The target is a SnoaL-like domain-containing protein from Streptomyces, and the sequence shown may be one domain of it.

Target sequence: MTEHPTPLHTLYGRWLEDLWNGDPSVAAEIVSPDFVGHWPDHEVHGPDGLAAAVRETHAMFDGVSFTLAVGPLVDGDMVAGRWIGSGKSRQGTARFIGNDILRARDGLFTEYWVATVVLP

Starting nanobody (VHH): QVQLVESGGGLVQAGGSLRLSCAASRRISGRYFVAWFRQAPGKEREFVAKIHIEFGLTTYGDSVKGRFTISRDKGKNTVYLQMDSLKPEDTAVYYCAAGRGPRDSDPAEDFEYWGQGTQVTVSS

Here is the predicted structure of the unmutated complex.
Amino acid sequence: MTEHPTPLHTLYGRWLEDLWNGDPSVAAEIVSPDFVGHWPDHEVHGPDGLAAAVRETHAMFDGVSFTLAVGPLVDGDMVAGRWIGSGKSRQGTARFIGNDILRARDGLFTEYWVATVVLP
Amino acid sequence: QVQLVESGGGLVQAGGSLRLSCAASRRISGRYFVAWFRQAPGKEREFVAKIHIEFGLTTYGDSVKGRFTISRDKGKNTVYLQMDSLKPEDTAVYYCAAGRGPRDSDPAEDFEYWGQGTQVTVSS
Repeated sequence: MTEHPTPLHTLYGRWLEDLWNGDPSVAAEIVSPDFVGHWPDHEVHGPDGLAAAVRETHAMFDGVSFTLAVGPLVDGDMVAGRWIGSGKSRQGTARFIGNDILRARDGLFTEYWVATVVLP
Repeated sequence: QVQLVESGGGLVQAGGSLRLSCAASRRISGRYFVAWFRQAPGKEREFVAKIHIEFGLTTYGDSVKGRFTISRDKGKNTVYLQMDSLKPEDTAVYYCAAGRGPRDSDPAEDFEYWGQGTQVTVSS
């Protein structure tokens, strides 16, 4: 885990460790009420929508984790990171990778774009 | 609204194989499972197999484990059911369905879109 000397480096650390690797109920501490998350085929709205999306992902596996592989990179109000996901299931361990792009305002993420690939 | 269309059914001798296809009229959300169910005359609809579109996680009914394989082609909005080592007991109308729901529960009520069905008949 890299150090996060800026507020947005710290916020992205919470995004991965406290939210995606942790407790979906913290979503409102990390994203704004007007948050929009862009998945390839749908959108997720607000902290409640994000928490539900995280819960749904957690429910697909017998344990899932996300590890930062590249970044986070911060430029102005934008954050980017690349992660590797690992999820256990009855079929063994699923592996997947993803790129996060996030926009922030007033110390909270307001918009999110994600691209994910499930590895063979 | 998503429309699902099954194809690939037919008559086959016991021990044979068939491949069913389920084509969707538009892209199915990665949050969804696509499932196959089957119904023989006078019987309740039986879960056969499902696949999670985004994660590729699969679940099979006990009666088909090891004989049937479900797969997906995200690029063509199509899900397949490869049926090998077919038995007369596999004779049924096979339905494709799409819906969200828990990984470990397969009630038909969790599936909101359904195809019209394709007949599979396995002769002895």

The site spans a helix bearing the target's E56 and M60, strand residues including H42, F61, D62, A94 and V118, and loop residues D41, R90 and Q91. It offers a hydrophobic patch alongside charged and polar groups. Both chains are numbered sequentially, with no antibody numbering scheme.

All structures and outcomes here are computed, and none comes from a laboratory measurement. Each design makes substitutions in the nanobody and is compared with the running best, which begins as the starting sequence.

## Design 1

Is complex formation with the target favored or disfavored by L57I + P107A?

Prediction: Favored. In CDR2, L57 rests against the target's M60 and F61, while I57 keeps only F61. CDR3 position 107 makes no lasting contact as either residue. Isoleucine's branching may suit the spot, or alanine may relax CDR3, but the contacts do not explain the gain. Both substitutions enter the running best.

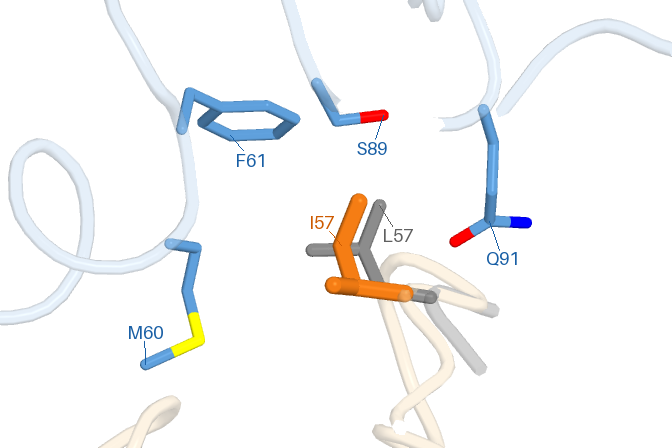
L57I near the target's M60, F61, S89 and Q91, with the old side chain gray, the new one orange and target residues blue. Each close-up shows one of several predicted models, with close polar atoms joined by dashes; the text goes by what most predictions agree on, which may be fewer bonds.

## Design 2

Would swapping the running best for the E54I + F55Y variant improve our hit?

Prediction: No, a large setback. Before the change, CDR2's E54 grazes the target's T116 and V118, and F55 nestles against M60, F61 and F96. Afterward, the nanobody cannot be placed with confidence. A tyrosine hydroxyl may be costly among such nonpolar neighbors, though E54I could also be responsible. Neither is kept.

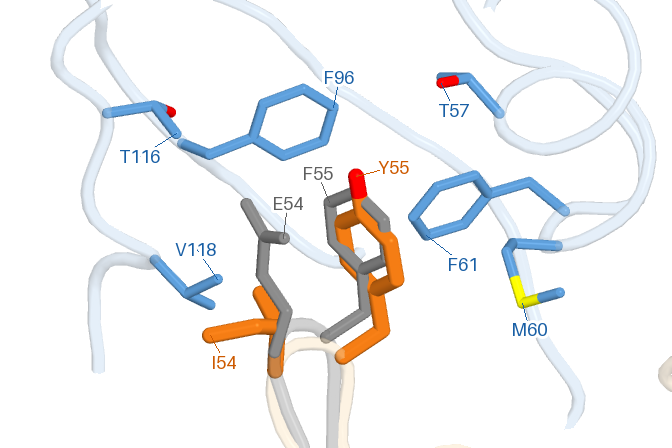
E54I + F55Y near the target's M60, F61, F96, T116 and V118.

## Design 3

Could H52I weaken the interaction with the target?

Prediction: Yes, it likely weakens it greatly. H52 in CDR2 lies against the target's M60, and with isoleucine no reliable binding arrangement emerges. A hydrophobic residue might seem a natural partner for methionine, but histidine's flat shape or its polar nitrogens apparently matter here. H52 stays.

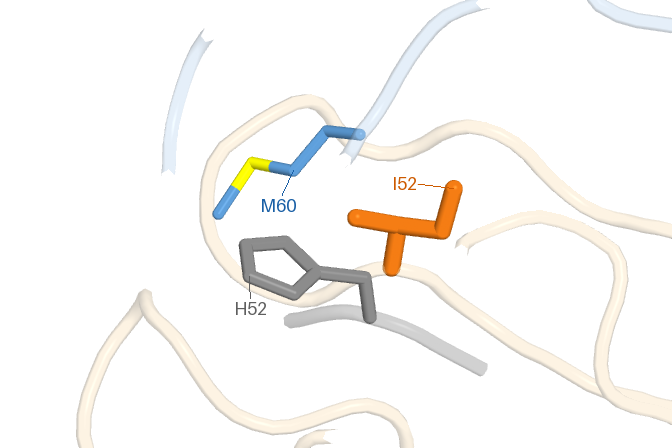
H52I beside the target's M60.

## Design 4

With G56P + G101P, is binding to the target tightened or loosened?

Prediction: Tightened, by the look of it. In CDR2, G56 only brushes the target's Q91, whereas P56 sits against A94. In CDR3, position 101 goes from no stable contact to a light touch on M60.

The nanobody's D104 regains a salt bridge to the target's R90 that the starting design had, while T58 loses a hydrogen bond to Q91 and R103 leaves F61. Prolines add nonpolar surface and may stiffen the loops in a useful shape, though their shares cannot be separated. Both join the running best.

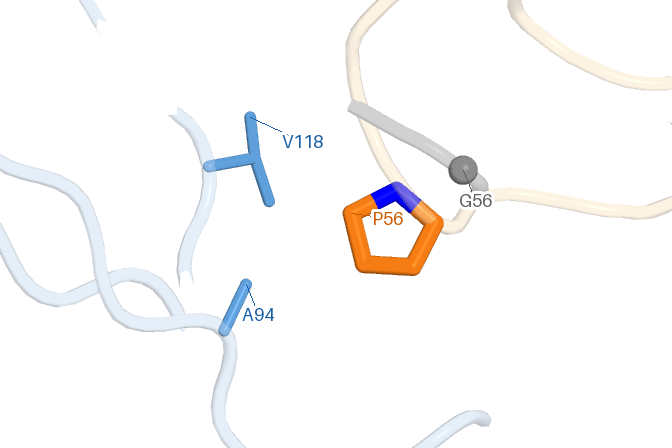
G56P near the target's A94 and V118.

## Design 5

Is complex formation favored or disfavored by G30R + R31N?

Prediction: Strongly disfavored. In CDR1, the backbone of G30 hydrogen-bonds to the target's D41, while R31 leans on H42 and forms a salt bridge with E56. The variant has no dependable docked position. Asparagine lacks arginine's charge and reach, and a large side chain at 30 may distort the loop. Both are dropped.

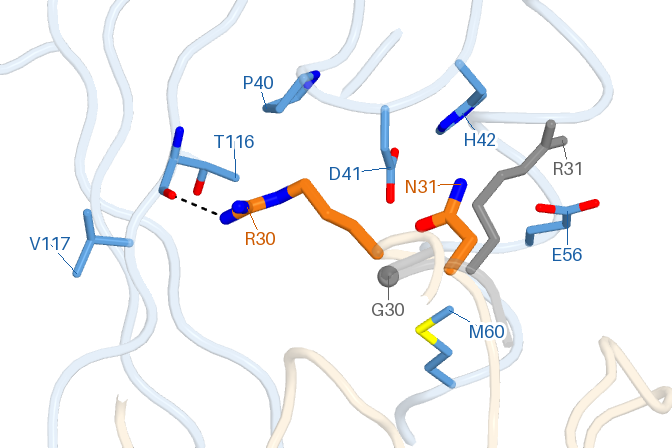
G30R + R31N near the target's D41, H42 and E56.

## Design 6

Would trading the running best for I28V + R103S improve our hit?

Prediction: No, a major setback. CDR1's I28 scarcely meets the target's D41. CDR3's R103 does much more, lying along M60, hydrogen-bonding to its backbone and pairing with D62. The variant's placement is uncertain. Serine is too short and uncharged to do arginine's jobs, making it the likelier cause, although it is not tested alone. Neither is kept.

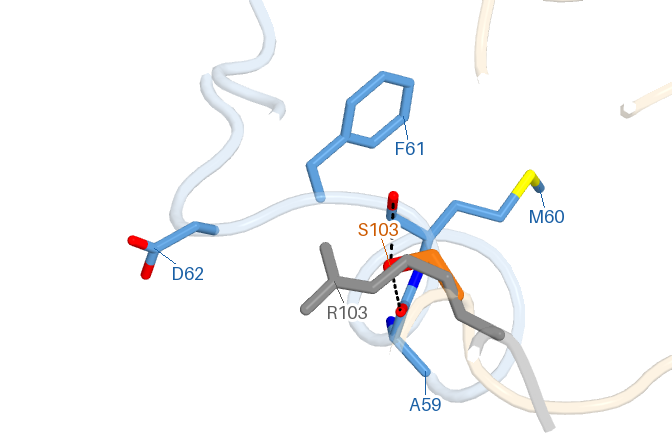
R103S near the target's A59, M60, F61 and D62.

## Design 7

Could I57M weaken the interaction?

Prediction: Yes, probably by a lot. The nanobody's I57 contacts the target's F61, and M57 reaches both F61 and M60, as the original leucine did. The extra contact therefore does not explain the outcome. A compact, less flexible side chain may fit this spot better, and I57 stays.

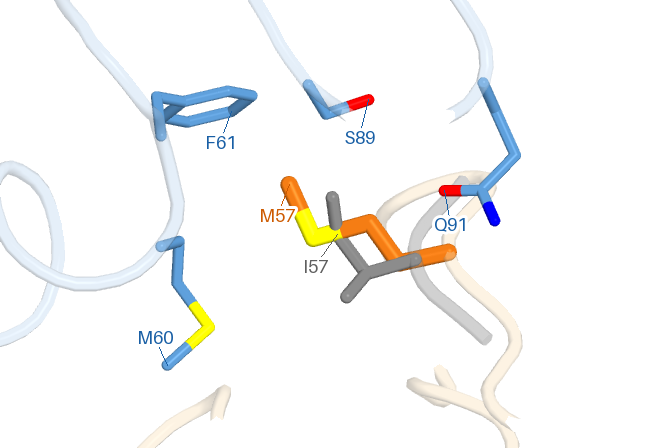
I57M near the target's M60, F61, S89 and Q91.

## Design 8

With E54L + P101G, is binding tightened or loosened?

Prediction: Much loosened, it appears. L54 presses against the target's V118, which E54 only skims along with T116. Position 101 touches M60 lightly either way. The nanobody's R31 gains a hydrogen bond to H42, but D104 loses its salt bridge with R90.

That bridge returned with the prolines and goes when one is reversed, suggesting that P101 helps position CDR3. E54L may contribute to the loss as well, and both substitutions are dropped.

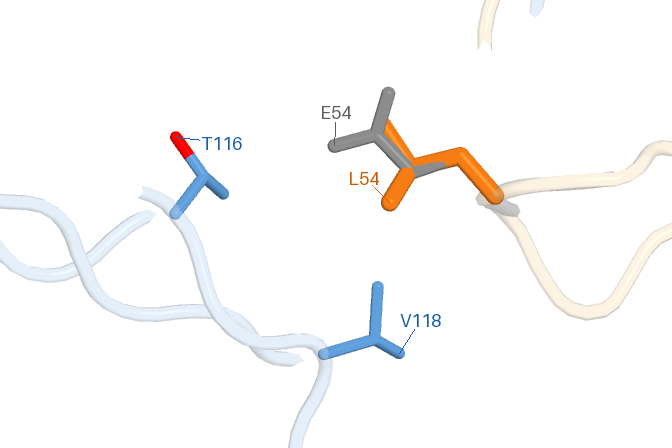
E54L beside the target's T116 and V118.

## Design 9

Is complex formation favored or disfavored by G30S + D104G?

Prediction: Heavily disfavored. The running best uses G30's backbone to bond with the target's D41, and D104 to pair with R90. No trustworthy complex emerges for the variant. Glycine at 104 removes the charge, while serine at 30 may restrict a backbone shape that glycine allows. Either could be the cause, and neither is kept.

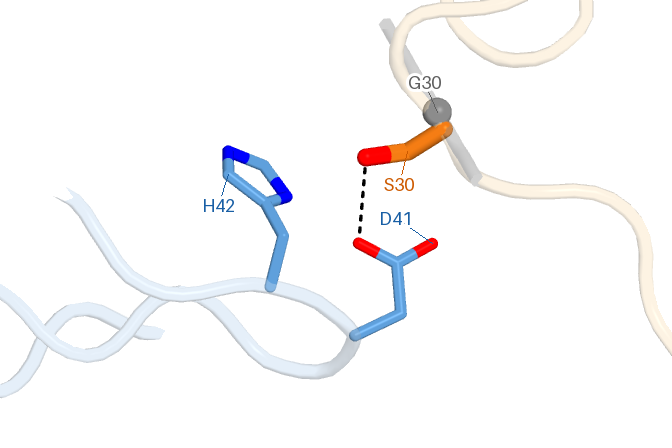
G30S near the target's D41 and H42.

## Design 10

Would swapping the running best for the D104A variant improve our hit?

Prediction: No, a setback. Alanine gives up the salt bridge to the target's R90 and makes no lasting contact of its own. The neighboring R103 picks up F61 and a hydrogen bond to the backbone of the target's A59, apparently without making up the loss. This single substitution argues for an acid opposite R90, so D104 stays.

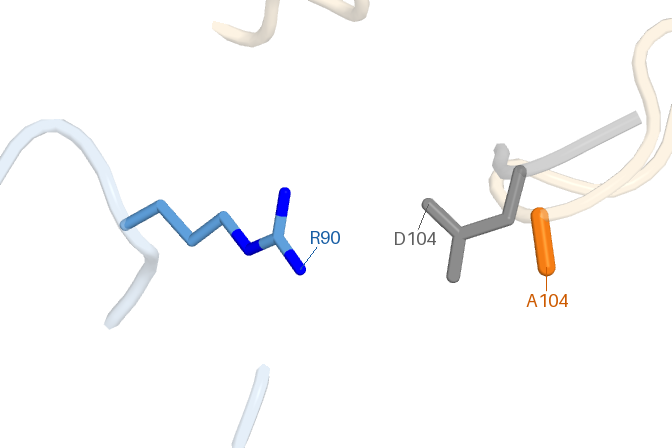
D104A opposite the target's R90.

## Design 11

Could R31K weaken the interaction?

Prediction: Yes, it likely weakens it. K31 still lies against the target's H42, but the salt bridge to E56 is gone. Positive charge alone seems insufficient: arginine's longer reach and broad guanidinium group probably let it serve both partners. R31 stays.

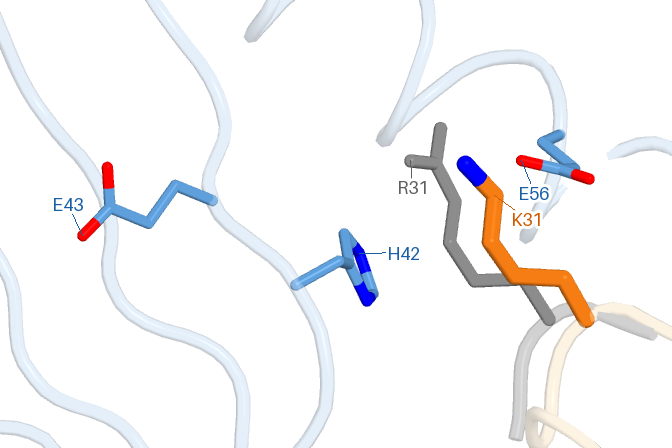
R31K near the target's H42, E43 and E56.

## Design 12

With G30P + E54T, is binding tightened or loosened?

Prediction: Considerably loosened, by the look of it. P30 rests on the target's D41 but loses glycine's backbone hydrogen bond, consistent with proline having no amide hydrogen. T54 sits more closely against V118 than E54 does. Elsewhere, the nanobody's R31 gains a hydrogen bond to H42, and I57 reaches M60. These additions may not repay the lost bond or the lost glutamate. Both substitutions are dropped.

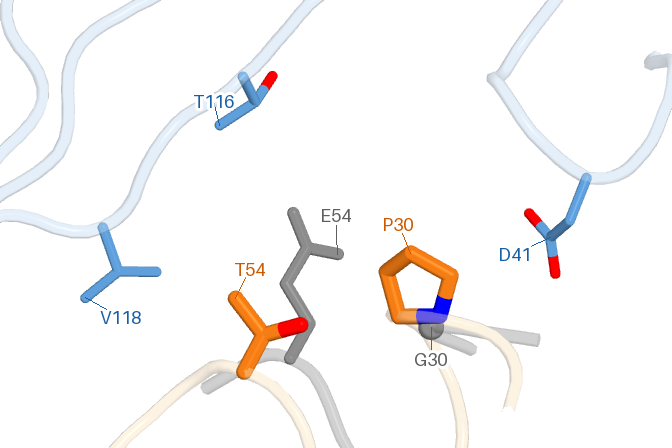
G30P + E54T near the target's D41, T116 and V118.

## Design 13

Is complex formation favored or disfavored by D106L?

Prediction: Favored. Neither aspartate nor leucine at this CDR3 position holds a contact with the target. Over in CDR2, however, T58 recovers its second hydrogen bond to the target's Q91. The effect seems indirect, perhaps through loop shape or the removal of a negative charge, and the contacts do not show which. D106L joins the running best.

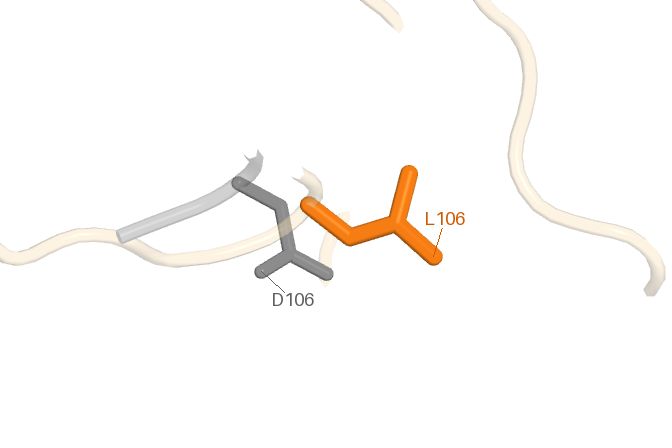
D106L, with no target residue close enough to be drawn.

## Design 14

Would replacing the running best with E54I + T58P improve our hit?

Prediction: No, a severe setback. E54 lies at the fringe of the target's T116 and V118, while T58 bonds to Q91 through both backbone and side chain. The variant finds no convincing position on the target. Proline removes the hydroxyl and the backbone amide hydrogen, a plausible cause, but E54I also appears in design 2 with a similar result. Neither is kept.

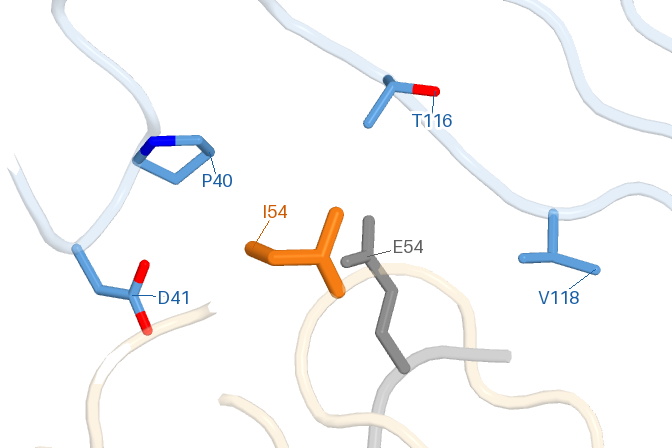
E54I near the target's P40, D41, T116 and V118.

## Design 15

Could R31K + F55Y weaken the interaction?

Prediction: Yes, likely a great deal. In the running best, R31 engages the target's H42 and E56, and F55 now lies among M60, F61 and V118. The variant cannot be docked with confidence. R31K alone costs less, on a nearly identical background, which suggests that tyrosine's hydroxyl adds a penalty in this nonpolar patch. Both are dropped.

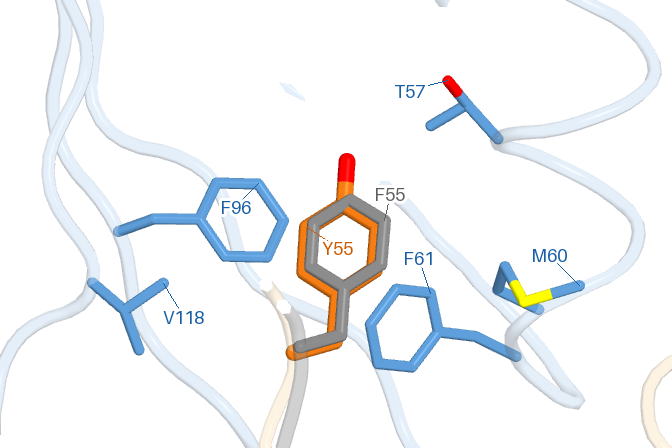
F55Y near the target's T57, M60, F61, F96 and V118.

## Design 16

With F33Y + I57V, is binding tightened or loosened?

Prediction: Sharply loosened, it seems. CDR1's F33 sits firmly against the target's M60, but Y33 only grazes it. V57 loses isoleucine's contact with F61 and merely brushes M60 and Q91. Valine may be too short, and the hydroxyl may displace the ring at 33. Both thin the hydrophobic contact, so the blame cannot be divided. Neither is kept.

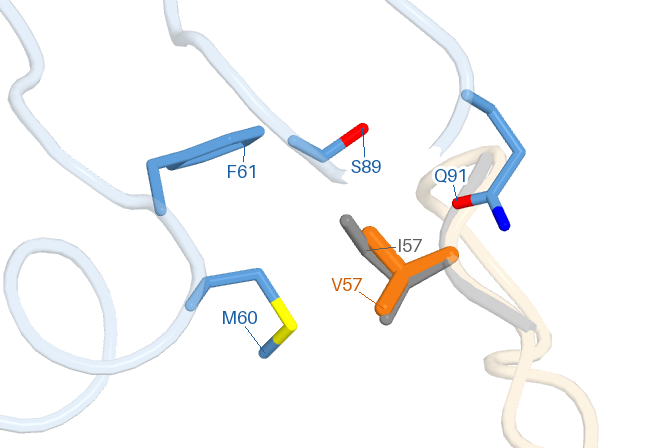
I57V near the target's M60, F61, S89 and Q91.

## Design 17

Is complex formation favored or disfavored by S29F + T58S?

Prediction: Strongly disfavored. CDR1 position 29 hardly reaches the target's D41 as either residue. S58 keeps the backbone hydrogen bond to Q91 but loses the side-chain one, perhaps because threonine's methyl group helps aim the hydroxyl.

Although I57 gains the target's M60, F55 leaves M60, P56 leaves V118, and CDR3's R100 loses its salt bridge with E56. Such scattered losses suggest a shifted interface, which either substitution might cause. Both are dropped.

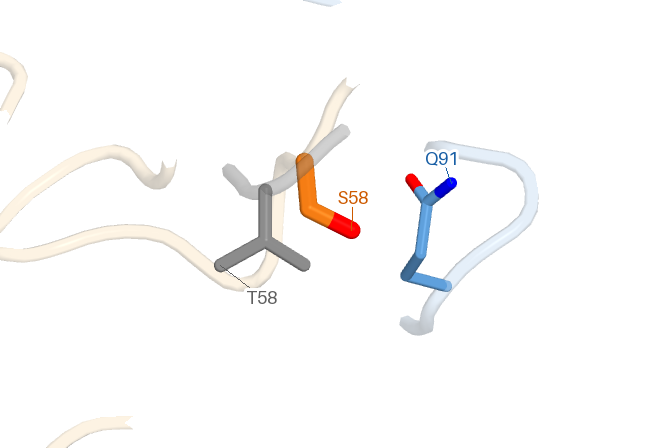
T58S beside the target's Q91.

## Design 18

Would swapping the running best for the D104L variant improve our hit?

Prediction: No, a large setback. Leucine cannot reproduce D104's salt bridge with the target's R90, and no reliable complex is found. The cost exceeds that of alanine, possibly because leucine also puts nonpolar bulk beside a charged group. D104 stays.

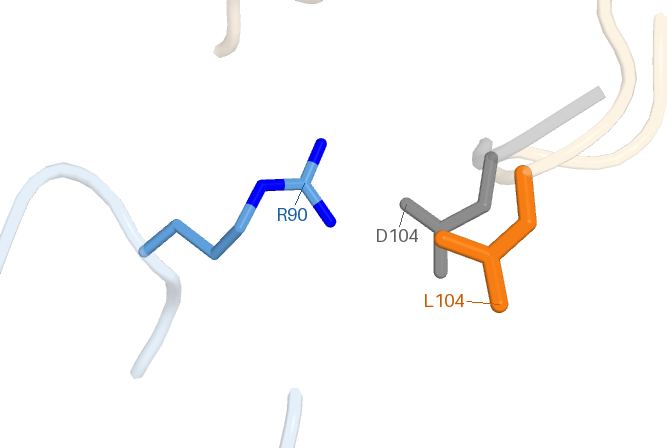
D104L opposite the target's R90, with the variant laid onto the earlier design's pose.

## What the target wants

The overall best is design 13, carrying G56P + L57I + G101P + D106L + P107A. It is predicted to be far better than the start, with a confidently modelled interface.

Final sequence: QVQLVESGGGLVQAGGSLRLSCAASRRISGRYFVAWFRQAPGKEREFVAKIHIEFPITTYGDSVKGRFTISRDKGKNTVYLQMDSLKPEDTAVYYCAAGRPPRDSLAAEDFEYWGQGTQVTVSS

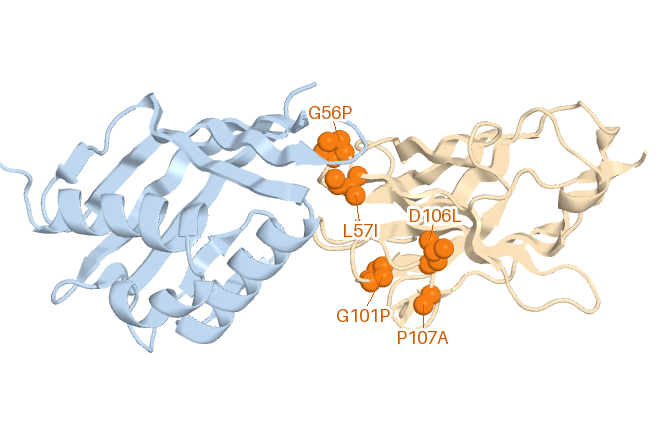
The whole final complex, with the target pale blue, the nanobody pale orange and side chains that differ from the start as orange spheres.

The predictions favor close-fitting cover over the target's M60 and F61, supplied by the nanobody's F33, H52, F55 and I57, with P56 extending it to A94 and V118. Shape seems to count as much as hydrophobicity: isoleucine at 52 and methionine at 57 each fare much worse alone. Tyrosine at 33 or 55 and valine at 57 also look unpromising, though they are tested only in pairs.

Around that patch, the predictions favor matched charges and hydrogen bonds. Arginines at 31 and 100 meet the target's E56, and lysine is a poorer choice at 31. R103 pairs with the target's D62, and an acid at 104 faces R90, where nonpolar replacements lose ground. G30 and T58 supply hydrogen bonds to the target's D41 and Q91. Every design that replaces G30, E54 or T58 fares much worse, always with a second substitution present, so keeping them is the cautious choice.

The predicted gains come from designs that leave these polar residues in place, refine CDR2 at 56 and 57, and alter CDR3 at 101, 106 and 107, where there is little or no direct contact. What the predictions discourage is trading a salt bridge or hydrogen bond for extra packing.